The target was a phosphopantetheine-binding protein from Streptomyces.

Target sequence: MTQESATEASLTHQTLEVLLRIHREVLDTEQVRGADNFFDRGGNSLLGIQVTRRIRSEFGVRVPAKAVFAAASLQDLAAVVAAARVEGARP

Starting nanobody, numbered sequentially along the chain: EVQLVESGGGLVQPGGSLRLSCAASGRTSGVFLMGWFRQAPGQEREFVALIKLEGGSADYSDSAKGRFTISRDNAKNTVYLQMNSLKPEDTGVYFCAAYDDGPTFREYWGQGTQVTVSS

Backbone model:
Amino acid sequence: MTQESATEASLTHQTLEVLLRIHREVLDTEQVRGADNFFDRGGNSLLGIQVTRRIRSEFGVRVPAKAVFAAASLQDLAAVVAAARVEGARP
Amino acid sequence: EVQLVESGGGLVQPGGSLRLSCAASGRTSGVFLMGWFRQAPGQEREFVALIKLEGGSADYSDSAKGRFTISRDNAKNTVYLQMNSLKPEDTGVYFCAAYDDGPTFREYWGQGTQVTVSS
Repeated sequence: MTQESATEASLTHQTLEVLLRIHREVLDTEQVRGADNFFDRGGNSLLGIQVTRRIRSEFGVRVPAKAVFAAASLQDLAAVVAAARVEGARP
Repeated sequence: EVQLVESGGGLVQPGGSLRLSCAASGRTSGVFLMGWFRQAPGQEREFVALIKLEGGSADYSDSAKGRFTISRDNAKNTVYLQMNSLKPEDTGVYFCAAYDDGPTFREYWGQGTQVTVSS
């Protein structure tokens, strides 16, 4: 495993952990897992905007609100966010 | 840049109705979500209603459900909030919001329109 591959895998895992906390707090439930869909767990447009703001605040990256609304699962969203973090971290 | 201009606020008796309008202008092509928030003195701005401009699905606060209806006219870049069965606790400044999903996620706000529900 290359250093870049290991670093990206580590960021994706960390990103998912933070996203799970964000979604649990925003949706006011502990019943959120990586395979879950945001809207199936009670998400709506307001809560999607709140998640988008939290992602921006927590990670310092620009992720479109549409990515939050369109992601099939939090795992998929985590990959999108992690990719944005790798872009922002490049020397 | 997106500019938002609200109108339709005023003084109304309890049980009355008002219709708020918000016209968006400027570079609106990236705007995908618009709606309304309100703020009473000394309180934080509170969600009222949001509508997706594509598809037209809407979300409402619990206090708005059943009494308020958000709608859109995409040809005019305008959203409306029909407020029925108004109560004194609906009193506040109503702000239009628009969300632009360009390269930088952007929020735009209007100047607000006062709604006063009082006998």

All structures and changes in binding described here were computed, not measured.

## Mutant 1: G55N, Y99F, P103Y

In the binder, G55 of CDR2 had no steady contact, while in CDR3 Y99 packed against target I49 and P103 grazed target R62. The mutant was predicted to underperform the starting design. It had no reliable pose, so contacts could not explain the loss.

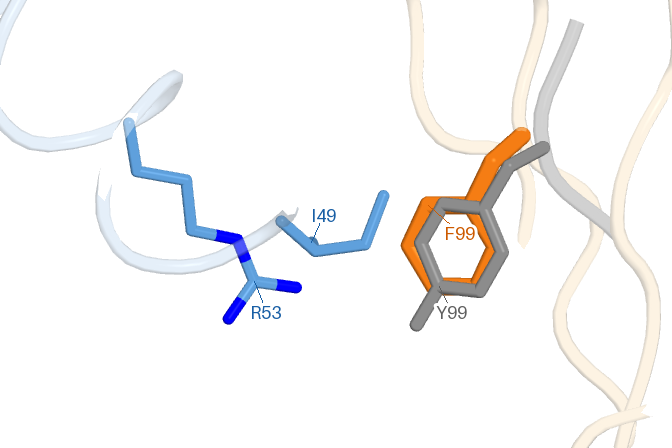
Y99F near target I49 and R53, with the old side chain gray, the new one orange and target residues blue. These views use one predicted model apiece and draw its polar contacts as dashes; the text follows the consensus of the predictions, so the two can differ.

## Mutant 2: F105L, R106T

In CDR3, F105 rested on target I49, T52 and A65, and R106 had no steady partner. Computationally, the mutant bound favorably compared with the starting design and became the best design so far.

L105 kept I49 and T52, exchanged A65 for R53 and formed a backbone hydrogen bond with that arginine. T106 made no steady contact. Binder E54 gained a salt bridge to target K66, while binder D101 lost its hydrogen bond to the K66 backbone. Repacking, or less positive charge near a basic surface, may have helped, but neither substitution was tested alone.

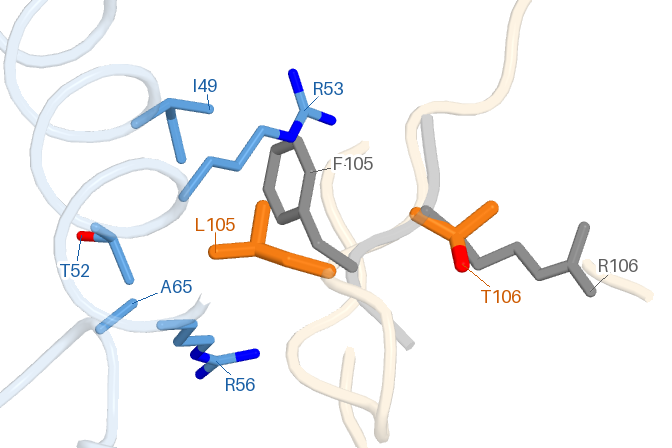
F105L and R106T with target I49, T52, R53, R56 and A65, the old binder overlaid on the new pose.

## Mutant 3: L50Y, D101N, G102S

Binder L50, in CDR2, packed against target S45 and L46. D101 formed a salt bridge with target R56 and backbone hydrogen bonds with R62 and A65, and G102 had a backbone hydrogen bond to R56. Predicted binding was severely impaired relative to the best design so far, and no dependable pose emerged. Crowding at position 50, the lost charge or a less flexible loop could each have contributed.

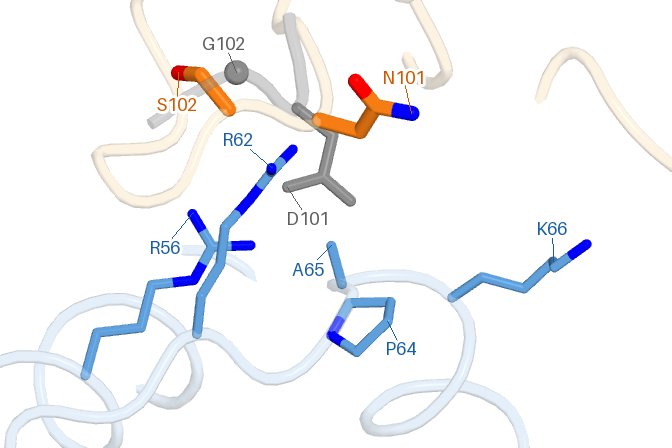
D101N and G102S overlaid on the earlier pose, near target R56, R62, A65 and K66.

## Mutant 4: L33V, D59L

L33, in CDR1, lay against target S45 and I49. D59, in CDR2, packed on target N44 and S45 and hydrogen-bonded to S45, including its backbone. When assessed computationally, the mutant fell far behind the best design so far. Its placement was uncertain, but leucine cannot make aspartate's side-chain hydrogen bonds, and valine has less reach than leucine.

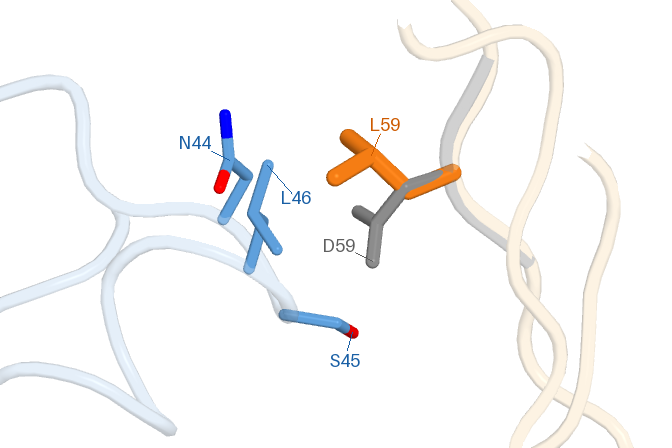
D59L overlaid on the earlier pose, beside target N44, S45 and L46.

## Mutant 5: K52F, P103E, T104E

Binder K52, in CDR2, packed against target F69. P103 brushed target R56 and R62, and T104 brushed R56. This mutant was predicted to outperform the best design so far, and all three substitutions were carried forward.

F52 packed on both S45 and F69, while binder F32 lost F69. E103 made a backbone hydrogen bond with R62, and E104 only grazed the two arginines. An aromatic ring plausibly suited F69 better than lysine did, and the added acids may have complemented the basic surface, though their shares could not be separated.

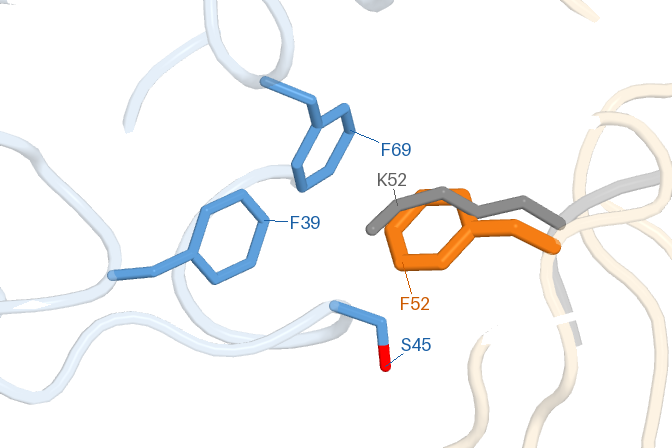
K52F with target F39, S45 and F69.

## Mutant 6: F52Y, E103Q, L105Y

Binder F52 contacted target S45 and F69, and E103 had its backbone bond to R62. L105 packed on target I49 and T52, with a backbone bond to R53. Computationally, the mutant bound far less favorably than the best design so far.

Y52 kept the same partners, but Q103 had none. Y105 left I49 to lie on T52, R56, P64 and A65, with a backbone bond to R62. Binder F32 also left I49, gaining F69, and the bonds from binder E54 to K66 and D101 to A65 disappeared. Reduced coverage of hydrophobic I49 was one possible cost.

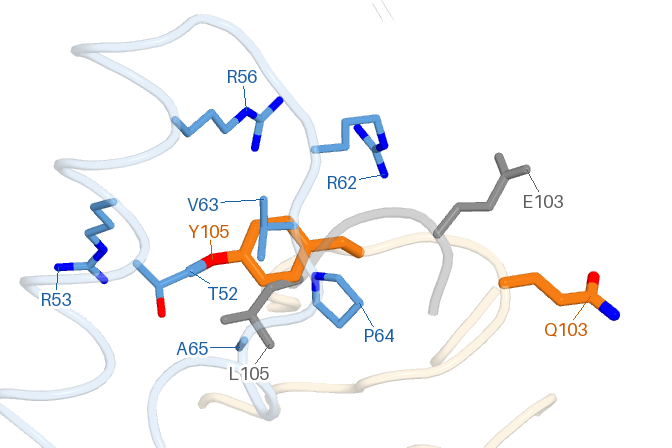
L105Y and E103Q with target T52, R56, R62, P64 and A65, the old binder overlaid on the new pose.

## Mutant 7: E54Q, D59S, L105D

Binder E54 paired with target K66, D59 bonded to S45, and L105 covered I49 and T52. With these substitutions, predicted binding was impaired relative to the best design so far.

The nanobody adopted a different pose, with Q54 grazing target E87, S59 against A79 and V80, and D105 in a salt bridge with R62. Changing several anchors together, including putting a charge on a hydrophobic patch, probably disfavored the original site.

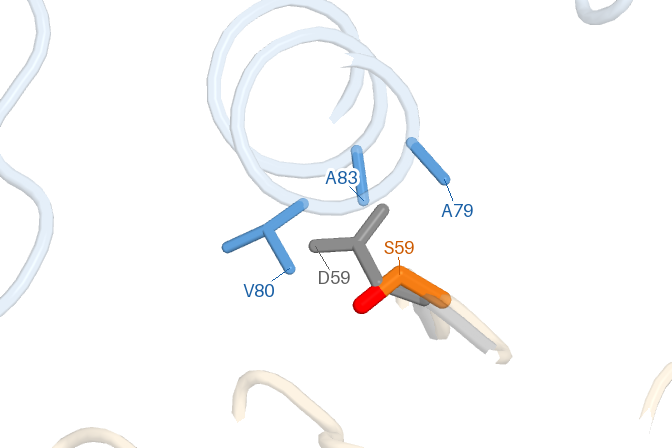
D59S with target A79, V80 and A83, the old binder overlaid on the new pose.

## Mutant 8: D101I, E107Q

In CDR3, D101 hydrogen-bonded to the backbone of target A65, and E107 formed a salt bridge with target R53. In the modelling, the mutant performed far below the best design so far and found no reliable pose. Removing two acids that faced a basic surface was a plausible cause.

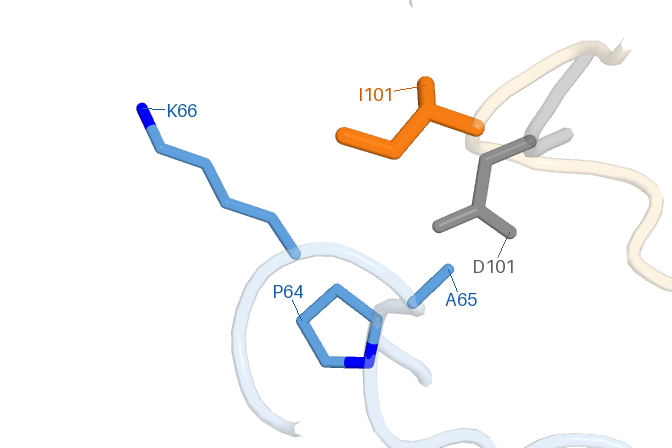
D101I overlaid on the earlier pose, near target P64, A65 and K66.

## Mutant 9: L33R, D59S, L105M

Binder L33 and L105 both packed against target I49, while D59 bonded to S45. The mutant was predicted to underperform the best design so far by a wide margin, and it could not be placed with confidence. Arginine may have been ill suited to I49, and serine may have been too short to replace aspartate.

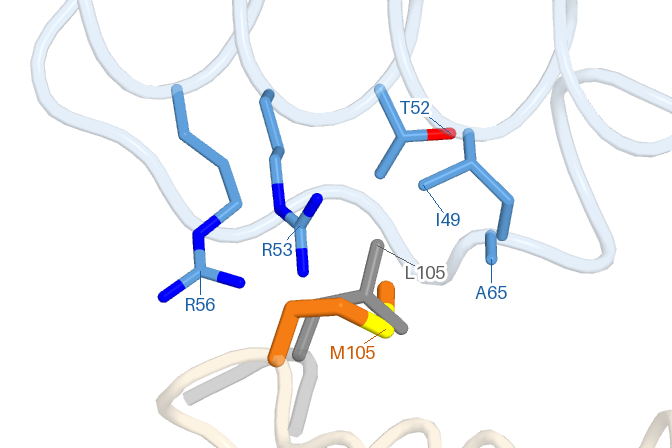
L105M overlaid on the earlier pose, near target I49, T52, R53, R56 and A65.

## Mutant 10: L50A, F52G, E103Y

Binder L50 packed on target L46, F52 on S45 and F69, and E103 had a backbone bond to R62. Computationally, the mutant bound unfavorably compared with the best design so far.

A50 merely brushed S45, G52 had no steady contact, and Y103 grazed R62. Binder F32 picked up F69, and D59 and D101 added contacts, but these apparently did not make up for the hydrophobic bulk removed from CDR2.

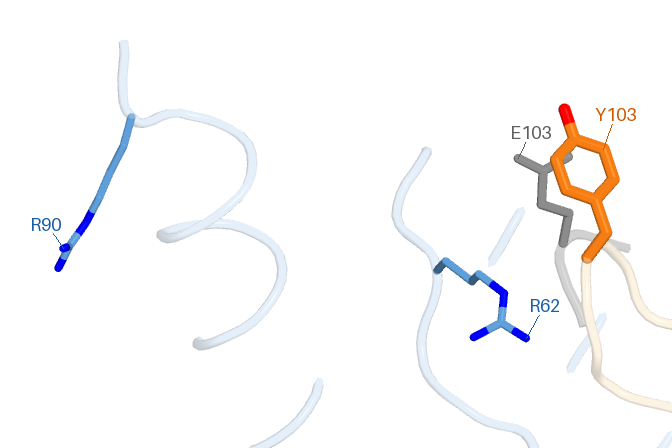
E103Y near target R62 and R90.

## Mutant 11: F32L, D59E

F32, in CDR1, packed against target I49 and A65, and D59 engaged N44 and S45. Predicted binding was greatly impaired relative to the best design so far, with no trustworthy pose. Glutamate preserved the charge, so its extra length or the loss of the F32 ring may have been responsible.

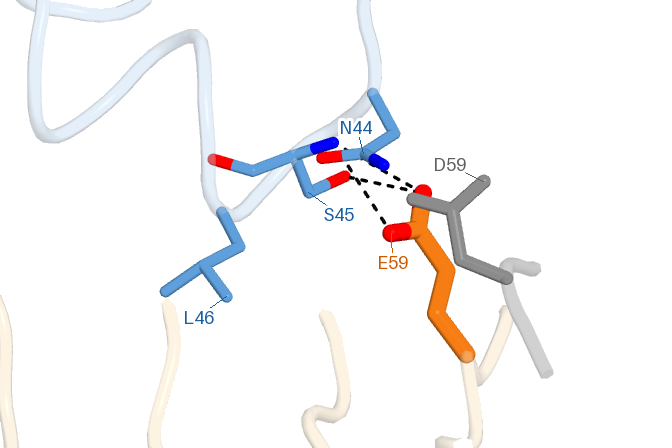
D59E beside target N44, S45 and L46.

## Mutant 12: L50R, L105M

Binder L50 rested on target L46, and L105 on I49 and T52. When assessed computationally, the mutant trailed the best design so far by a large margin and lacked a dependable pose. A charge against L46 seemed the likelier problem, although M105 was never tested alone.

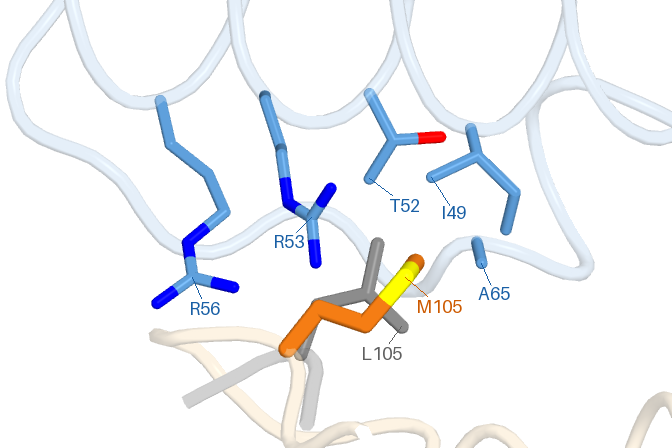
L105M overlaid on the earlier pose, with target I49, T52, R53, R56 and A65.

## Mutant 13: F32Y, L33T, F52N

Binder F32, L33 and F52 together covered target S45, I49, A65 and F69. The mutant was predicted to bind far more weakly than the best design so far. Its pose was unresolved, but each substitution added polarity against a largely nonpolar surface, which probably hurt.

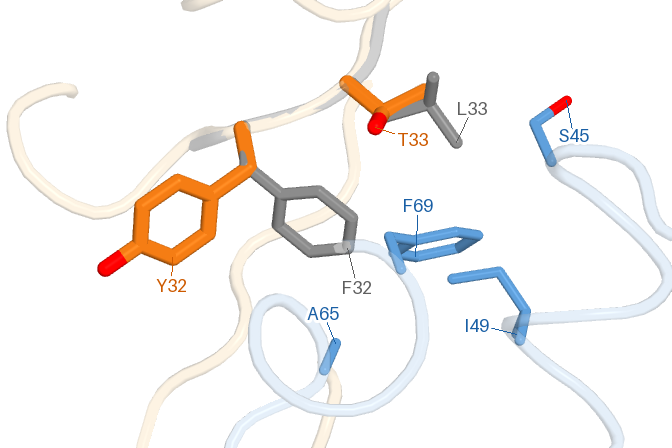
F32Y and L33T overlaid on the earlier pose, near target S45, I49, A65 and F69.

## Mutant 14: E103D, E104D, T106R

Binder E103 had a backbone bond to target R62, E104 grazed R56 and R62, and T106 had no steady partner. Computationally, the mutant bound comparably to the best design so far, which was retained.

D104 formed salt bridges with both arginines, and binder L105 gained packing on R56. D103 and R106 had no steady contacts, and binder G102 lost its backbone bond to R62. Those lost bonds or the restored positive charge may have offset the new salt bridges.

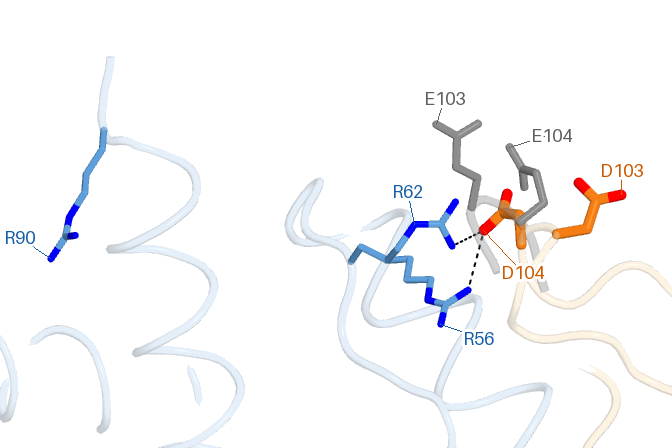
E104D and E103D near target R56, R62 and R90.

## Mutant 15: Y99L, E104L, E107Y

Binder Y99 packed on target I49, E104 lay near R56 and R62, and E107 paired with R53. Predicted binding was impaired in relation to the best design so far.

L99 kept I49, but L104 had no steady contact and Y107 only brushed L46 and I49. Binder F32 also lost I49. The mutant probably suffered from giving up acids near the target's arginines without gaining much packing.

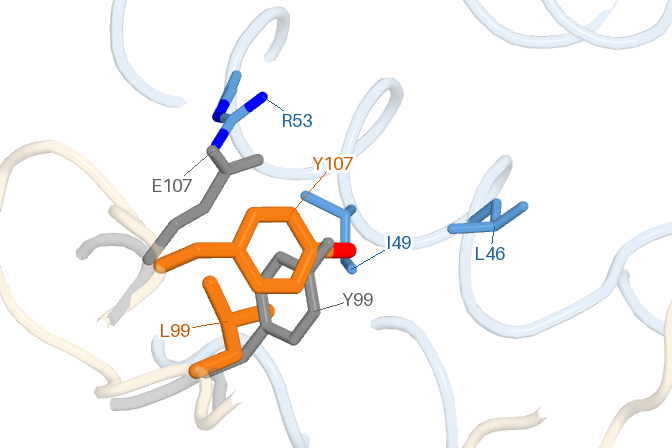
Y99L and E107Y with target L46, I49 and R53.

## Mutant 16: F52L, E104D, L105F

Binder F52 covered target S45 and F69, E104 grazed R56 and R62, and L105 packed on I49 and T52. In the modelling, the mutant performed far below the best design so far.

L52 kept F69 but lost S45. D104 made a backbone bond with R53 and no salt bridge, while F105 spread over I49, T52, R53, R56 and A65. The smaller side chain at 52 may have cost packing, but the contacts did not explain so large a drop.

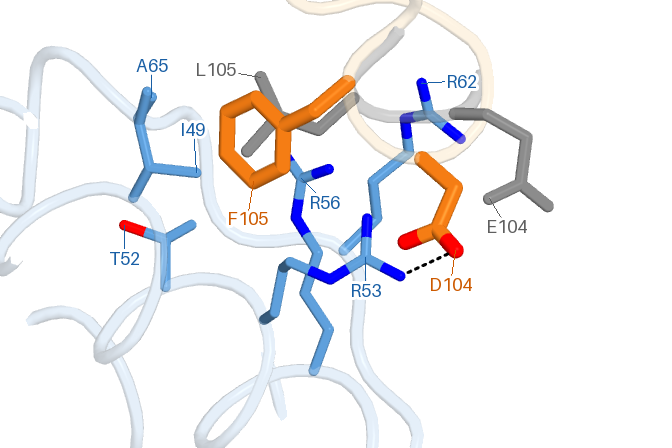
L105F and E104D with target I49, T52, R53, R56, R62 and A65.

## Mutant 17: D101F, G102W, E104Q

Binder D101 bonded to the backbone of target A65, G102 had a backbone bond to R62, and E104 grazed R56 and R62. The mutant was predicted to underperform the best design so far.

F101 packed on K66, W102 found no steady partner, and Q104 packed on and hydrogen-bonded to R62. Binder F32 moved from I49 to F69, E54 lost its salt bridge, and L105 lost its bond to R53. The bulkier, less acidic loop seemed to fit poorly.

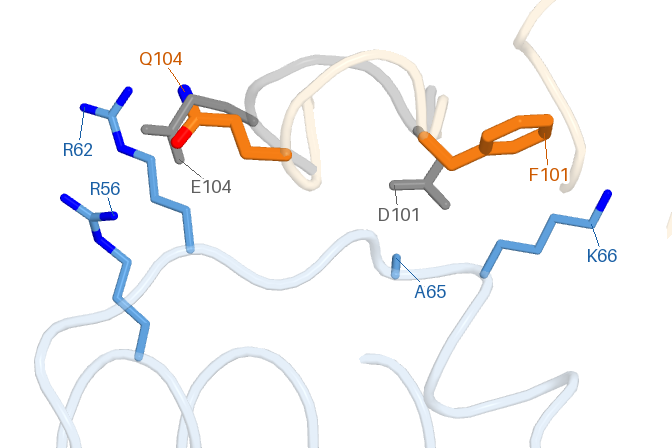
E104Q and D101F with target R56, R62, A65 and K66, the old binder overlaid on the new pose.

## Mutant 18: F52W, E104D, L105F

Binder F52 again started against target S45 and F69, E104 near R56 and R62, and L105 on I49 and T52. Computationally, the mutant bound favorably compared with the best design so far and replaced it.

W52 kept S45 and F69, D104 formed salt bridges with R56 and R62, and F105 covered I49, T52, R56 and A65. Binder F32 regained F69 and D101 packed on P64 and A65, although the E54 salt bridge and the G102 backbone bond were lost. Mutant 16 differed only at position 52, so tryptophan was predicted to be far better than leucine in this background. Its broad ring may have helped seat the whole interface.

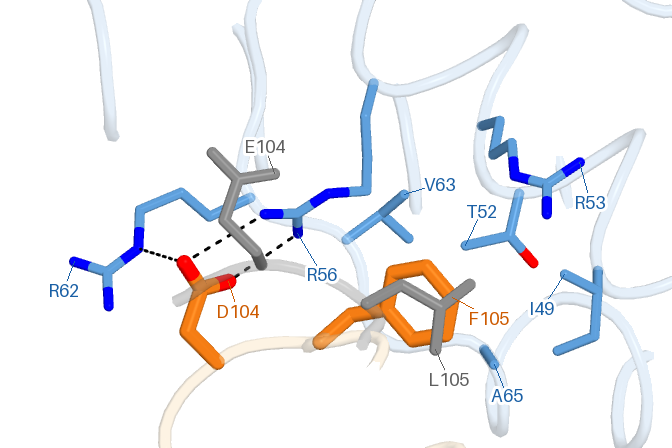
L105F and E104D with target I49, T52, R53, R56, R62, V63 and A65.

## The final design and what the predictions favored

Mutant 18 was the best overall, with a confidently modelled interface and far better predicted binding than the start. Its net substitutions were K52W, P103E, T104D and R106T.

Final sequence: EVQLVESGGGLVQPGGSLRLSCAASGRTSGVFLMGWFRQAPGQEREFVALIWLEGGSADYSDSAKGRFTISRDNAKNTVYLQMNSLKPEDTGVYFCAAYDDGEDFTEYWGQGTQVTVSS

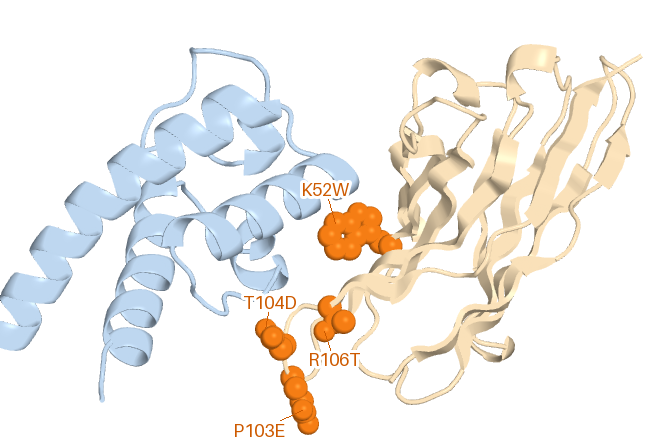
The final complex, with the target pale blue, the binder pale orange and side chains that differ from the start as orange spheres.

The predictions favored nonpolar cover for the target's helical surface. Binder F37, F47 and L50 met target L46, while F32, L33, Y99 and F105 surrounded I49. Position 52 did best with tryptophan against target S45 and F69. Both leucine and phenylalanine served at 105.

They also favored well-placed acids: binder D59 at target N44 and S45, D101 at the backbone of A65 and K66, D104 between R56 and R62, and E107 opposite R53. Every mutant that replaced D59, D101 or E107 was predicted to bind worse, although each carried other substitutions too.

With the same caveat, the predictions argued against shrinking or adding polarity to binder positions 32, 33 and 50, placing small or nonaromatic residues at 52, and trading CDR3 acids for hydrophobic bulk.